# Substitutions in a minibinder against the CapF C-terminal domain

The surface this binder covers is made mostly of β-strands, with hydrophobic side chains on the strands and several charged ones in and around the adjoining loops. It belongs to a bacterial protein containing the C-terminal domain of the capsular polysaccharide assembling protein CapF.

Target sequence: MKMNVDNRGSFTELVHTLNCGQVSINISKPGITKGEHWHNTKWEQFIVVSGHGLIQLRKEGTDEVLDYEVSGDKIQSVIMLPGYTHNIINLSDTEDLVTVMYCNEIFDPNRPDTYFDKVEK

Starting binder: SFIQPFDPEQLEMAADMAVAALKGNPELREQFEKALRRSIKKNPENAELYREFLDRVLERLDQ

Computed backbone of the complex, before any changes:
Amino acid sequence: MKMNVDNRGSFTELVHTLNCGQVSINISKPGITKGEHWHNTKWEQFIVVSGHGLIQLRKEGTDEVLDYEVSGDKIQSVIMLPGYTHNIINLSDTEDLVTVMYCNEIFDPNRPDTYFDKVEK
Amino acid sequence: SFIQPFDPEQLEMAADMAVAALKGNPELREQFEKALRRSIKKNPENAELYREFLDRVLERLDQ
């Protein structure tokens, strides 16, 4: 099945209908960075619902870092496509960063599909 | 673009995700509710939308 990475409608339909993906809620303490990895087939969606953070993305094999500042003051959804190394950084000195996280695949220890690469070289 | 606004379509998706993450986890549910109520208080312009999001999550968790 082709990865659906085009318009918002197709992407949203896949998330709503999938029962086989993984969902979690992450709570990062002030100053914590998580991530620094990319996937071959997995894609992820992060929705920061509280706090103040930065999500950075970089396509593997390139140098451009894309910055998306996110916060509970203006809740937004950020999509991490396969082939993009990404992180999420709590920019607050005092507040937790609370994020709803979706991944379209269930973790398989025989096929982890998670590769370390710092977003900022 | 990799970033999308929190419109009604995204609200439905986020609610399904939150319900799935919170089922069977009352401590996390409490932390999530507190965090979202903080965001609602800080952002009166979007408070109605964010309250609808929270209410939908809590309602579905109680079903």

The binder has 63 residues, arranged as an N-terminal loop and three helices. The loop pairs its backbone with target S77 and I79, while the helices cover target residues including V23, I25, I47, V49 and I75. All structures and effects on binding described here are computed rather than measured. Each candidate is made from the parent, the best design so far, and compared with it.

(1) F2→M + S39→K is strongly disfavored by the calculation. Methionine keeps the backbone hydrogen bond to target I79 and packs against L57, Y68, L81 and Y84, but loses L66. Lysine trades serine's hydrogen bond to the target V49 backbone for a salt bridge with E95, and the binder shifts. Either substitution could be responsible.

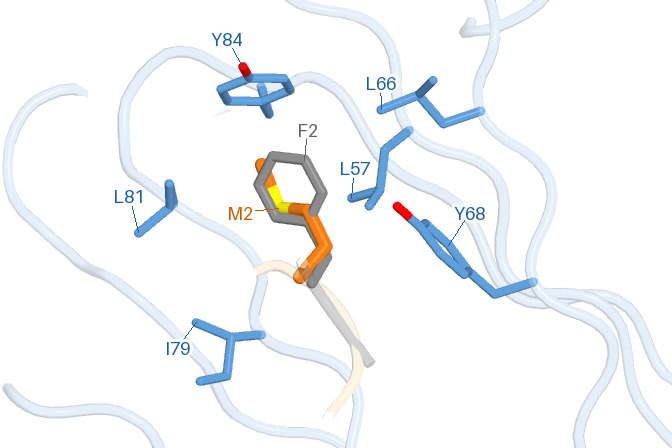
Binder F2→M beside target L57, L66, Y68, I79, L81 and Y84, with the old side chain gray, the new one orange and target residues blue. Dashes in these pictures mark polar contacts in a single prediction; the discussion ignores those that don't recur across predictions.

(2) D7→Q + Q31→A ranks worse. Binder D7 only grazes target R8, and glutamine finds no lasting contact, while alanine at position 31 gives up most of the packing against target I27. Reduced packing or the removal of a negative charge near arginine may account for the result.

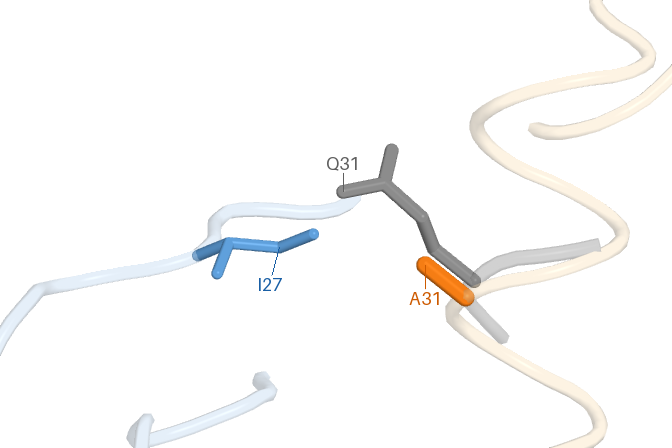
Binder Q31→A beside target I27.

(3) I3→A + E12→S gives a predicted loss. Binder I3 lies against target Y68, Q76 and V78, whereas alanine reaches only Y68. Position 12 goes from no stable contact to a faint one with target H16, so the missing bulk of isoleucine is the likelier cause.

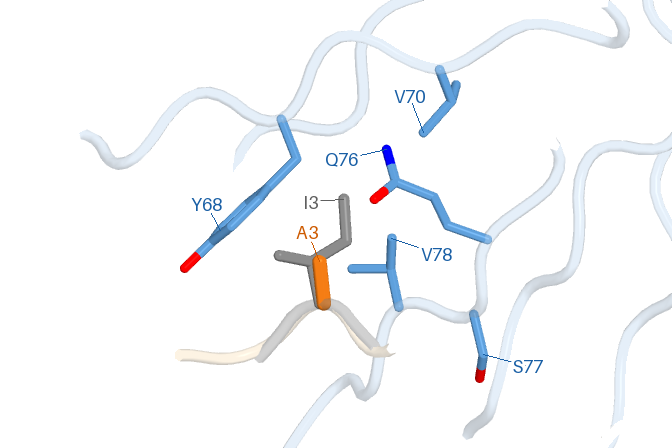
Binder I3→A with target Y68, V70, Q76, S77 and V78.

(4) The calculation disfavors F32→T + N43→D. The binder's ring covers target I25 and V49, but the small, polar threonine just brushes I25, I27 and V98. Aspartate loses asparagine's packing and backbone hydrogen bond with target D73, perhaps because the two acids repel. Both changes are plausible costs.

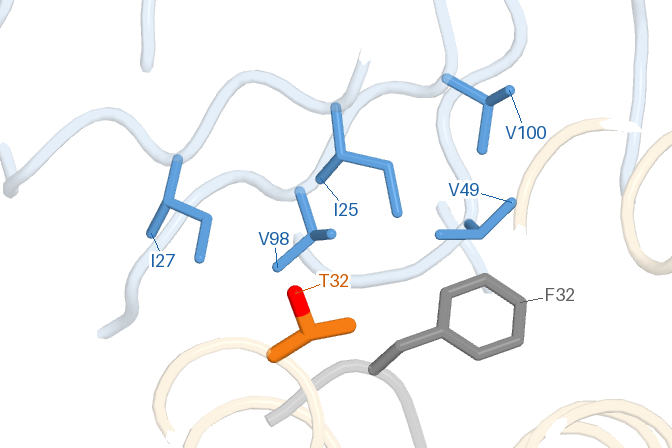
Binder F32→T with target I25, I27, V49, V98 and V100.

(5) L49→I ranks better and becomes the parent. Leucine, in the third helix, has no steady contact, whereas isoleucine rests against target D73. The binder also repositions: its Q4 gains a backbone hydrogen bond to target Q76 and packing against S77, and its F6 reaches target K74. Binder Q10 and M13 leave target Q45, and binder Q31 leaves target I27. The predicted gain may owe more to this new fit than to isoleucine's own contact.

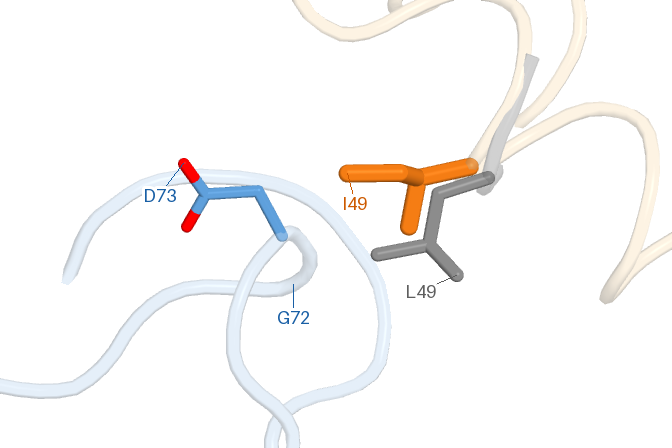
Binder L49→I near target G72 and D73, with the old binder overlaid on the new pose.

(6) F6→P + M13→D brings a large predicted loss. Proline keeps contact with target K74 but exchanges I75 for Q76, and position 13 moves from target F11 to L14. Binder Q4 also stops packing against target S77. Proline may distort the loop, and aspartate puts a charge beside a hydrophobic side chain, but their effects cannot be separated.

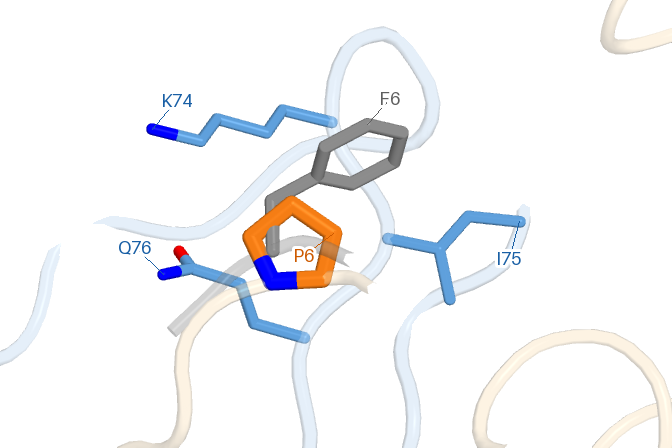
Binder F6→P with target K74, I75 and Q76.

(7) Q10→H + A21→F ranks far worse. Histidine replaces glutamine's packing against target I75 with glancing contacts. Phenylalanine meets the same target residues as alanine, V23, S24 and I25, so its bulk finds no new partner. Crowding under the first helix is possible, although the contacts do not establish it.

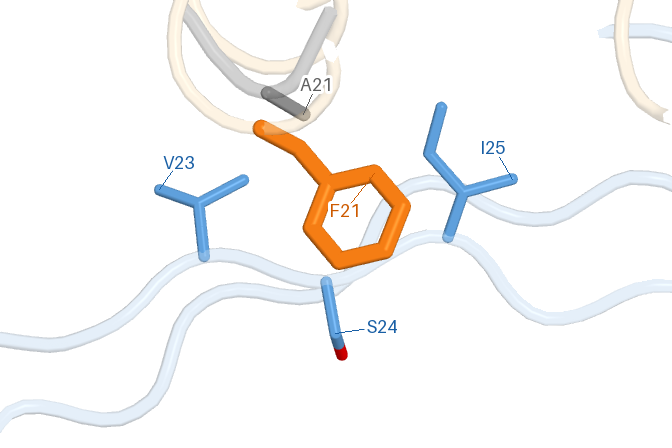
Binder A21→F against target V23, S24 and I25.

(8) F2→L + D16→N is disfavored. Leucine retains target Y68, L81 and the backbone bond to I79, but no longer reaches L57, L66 or Y84. Neither residue at binder position 16 holds a contact, which points to incomplete filling of the hydrophobic patch around position 2.

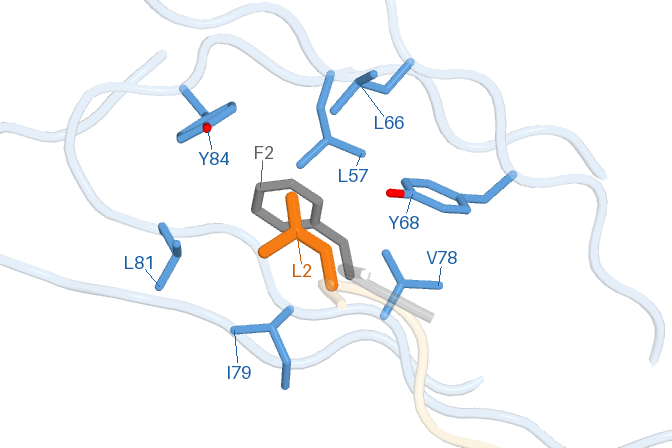
Binder F2→L among target L57, L66, Y68, V78, I79, L81 and Y84.

(9) F2→W ranks worse. Tryptophan preserves the backbone bond and packs against target I79 and L81, but abandons L57, L66, Y68 and Y84. A new salt bridge from binder D7 to target R8 does not compensate. This single substitution suggests that the patch suits phenylalanine's shape better than a larger ring system.

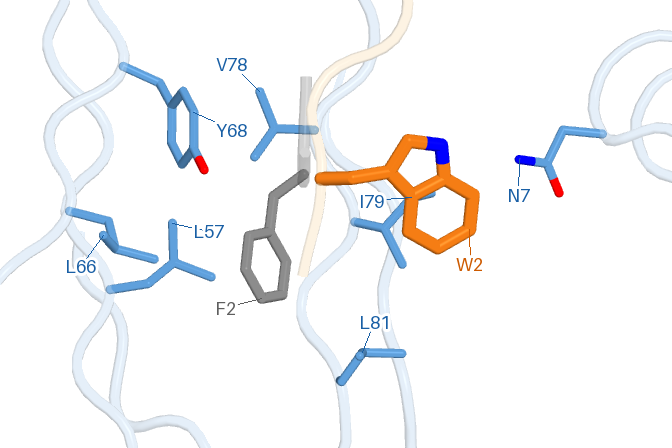
Binder F2→W with target N7, L57, L66, Y68, V78, I79 and L81.

(10) For L11→P, a loss is predicted. Both side chains touch target I75, but hydrogen bonds disappear between binder Q4 and target Q76 and between binder N46 and target D73. Proline lacks a backbone amide hydrogen and may disturb the first helix enough to affect contacts elsewhere.

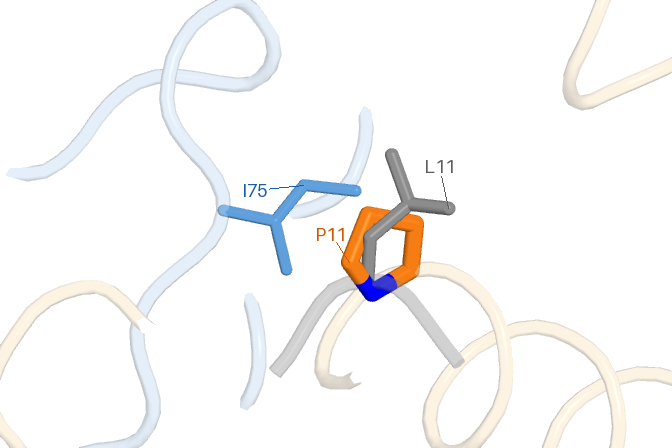
Binder L11→P beside target I75.

(11) The calculation strongly disfavors L36→V. Leucine reaches from the second helix to target S50 and V98, while the shorter valine meets V49 instead. The binder shifts, and its N-terminal loop loses contacts with target K74, Q76 and S77. Leucine's reach probably helps set the position of the whole binder.

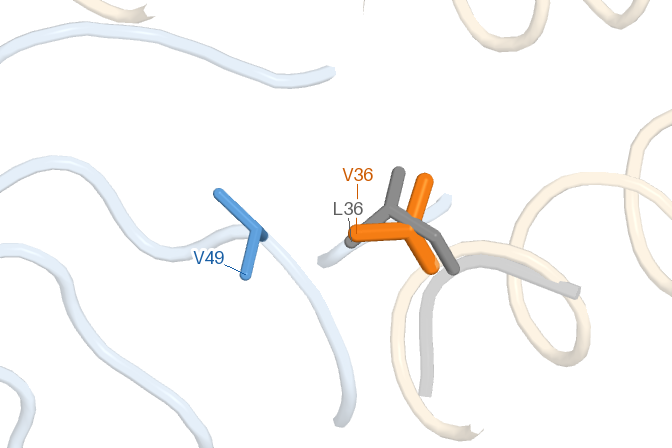
Binder L36→V near target V49, with the old binder overlaid on the new pose.

(12) F2→M + Y50→L ranks far worse. In the parent, F2 fills the patch around target Y68, while Y50 lies against target S50 and G72 and hydrogen-bonds to the G51 backbone. With both rings replaced, the binder cannot be placed reliably, so there are no new contacts to show which change matters more.

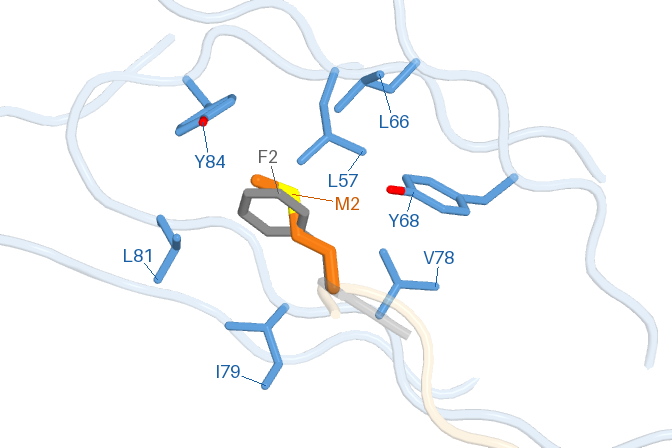
Binder F2→M with target L57, L66, Y68, V78, I79, L81 and Y84.

(13) M13→Q + E59→R is favored by the calculation, and both substitutions join L49→I in the parent. Methionine packs against target F11, whereas glutamine only skims target Q45. Binder position 59 has no persistent contact before or after. The contacts do not explain this predicted gain. Altered charge or helix stability might contribute, but neither substitution can be credited alone.

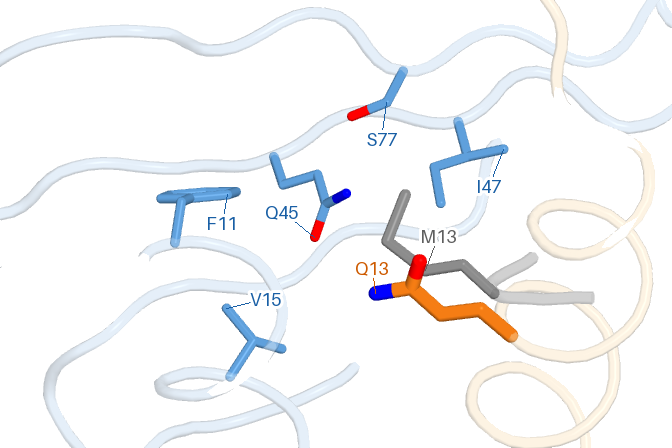
Binder M13→Q with target F11, V15, Q45, I47 and S77.

(14) Y50→R leaves the ranking about level, and the parent is retained. Arginine keeps the packing against target S50 and G72 and swaps the hydrogen bond to G51 for a salt bridge with D73. Its long side chain apparently covers similar ground, and the contacts gained may offset those lost.

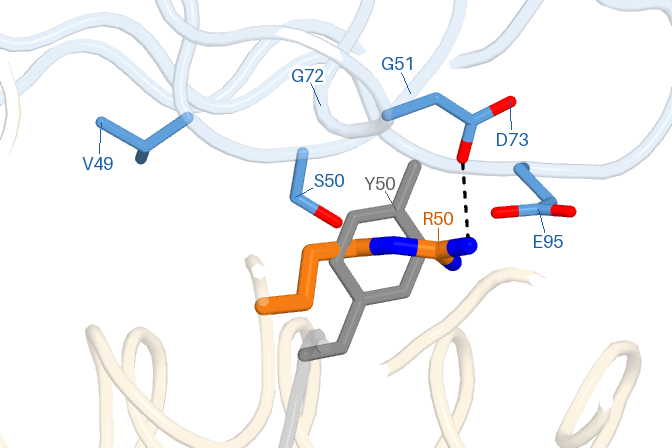
Binder Y50→R with target V49, S50, G51, G72, D73 and E95.

(15) With M17→K + F53→M, the predicted loss is large. The parent's M17 sits against target I47, V100 and Y102, and its F53 covers target V49 and I75. The candidate has no dependable bound arrangement. Placing lysine's charge on a hydrophobic surface is a likely cause, though removing the ring at position 53 may also matter.

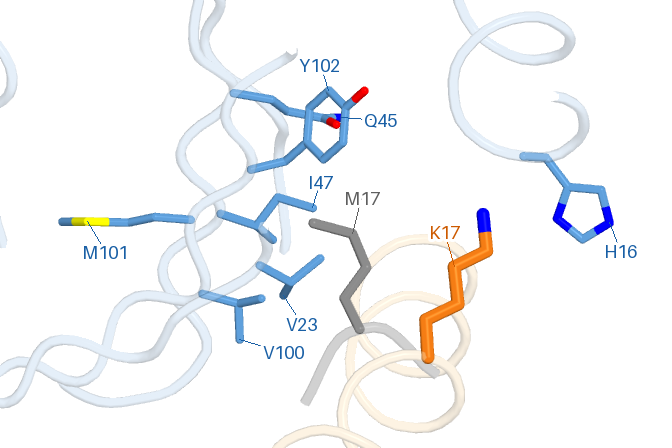
Binder M17→K, overlaid on the parent's pose, with target H16, V23, Q45, I47, V100, M101 and Y102.

(16) F2→L + Q4→R is strongly disfavored. The backbone pairing with target I79 and S77 survives, but leucine packs only against L81. Arginine loses glutamine's packing against target S77 and the backbone hydrogen bond to Q76. The drop exceeds that of candidate 8, which also carries F2→L, suggesting an added cost from Q4→R.

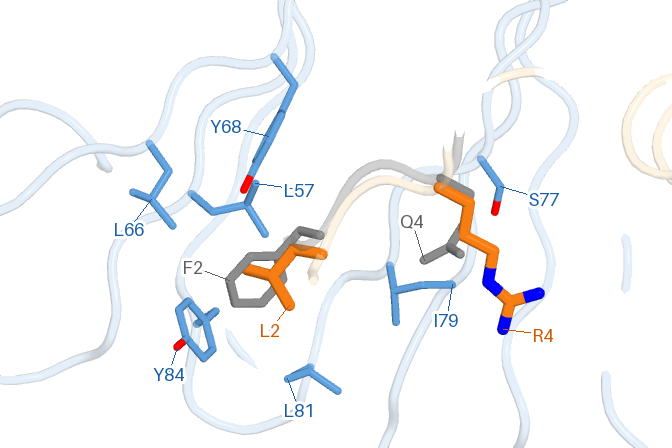
Binder F2→L + Q4→R with target L57, L66, Y68, S77, I79, L81 and Y84.

The best design overall is candidate 13, carrying M13→Q + L49→I + E59→R. It ranks far better than the starting binder, and its interface is predicted with confidence.

Final binder: SFIQPFDPEQLEQAADMAVAALKGNPELREQFEKALRRSIKKNPENAEIYREFLDRVLRRLDQ

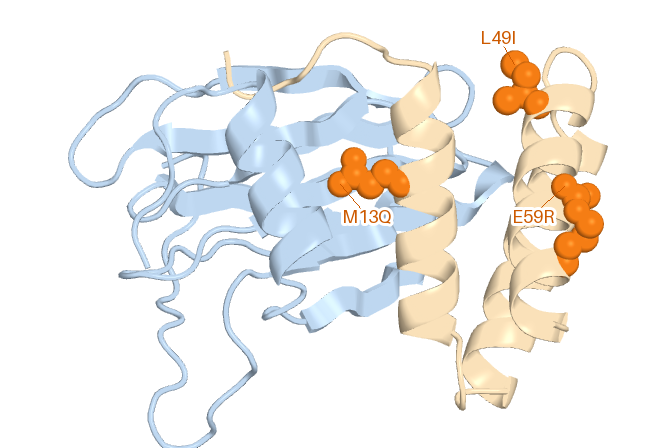
The whole final complex, with the target pale blue, the binder pale orange and side chains that differ from the start as orange spheres.

Against this target, the predictions favor an N-terminal loop that pairs with the backbone of target S77 and I79 and covers the neighboring side chains. Phenylalanine is the preferred residue among those tried at binder position 2, where it spans target L57, L66, Y68, L81 and Y84. Binder I3, Q4 and F6 extend this contact, although the evidence for keeping them comes from paired substitutions.

On the helices, the predictions favor hydrophobic side chains of suitable shape, most clearly leucine at position 36 against target S50 and V98, and isoleucine at 49 beside target D73. Paired substitutions also suggest keeping binder M17, F32 and F53 over the hydrophobic strands, and a small residue at 21. Position 50 accepts tyrosine or arginine, each combining packing with a polar interaction, and binder Q13 and R59 are favored together.

The calculation argues against tryptophan at binder position 2, valine at 36 and proline at 11. More tentatively, it argues against proline at 6, shrinking the hydrophobic anchors, or putting a charge against the hydrophobic surface. New salt bridges do not rescue the candidates that give up packing at position 2.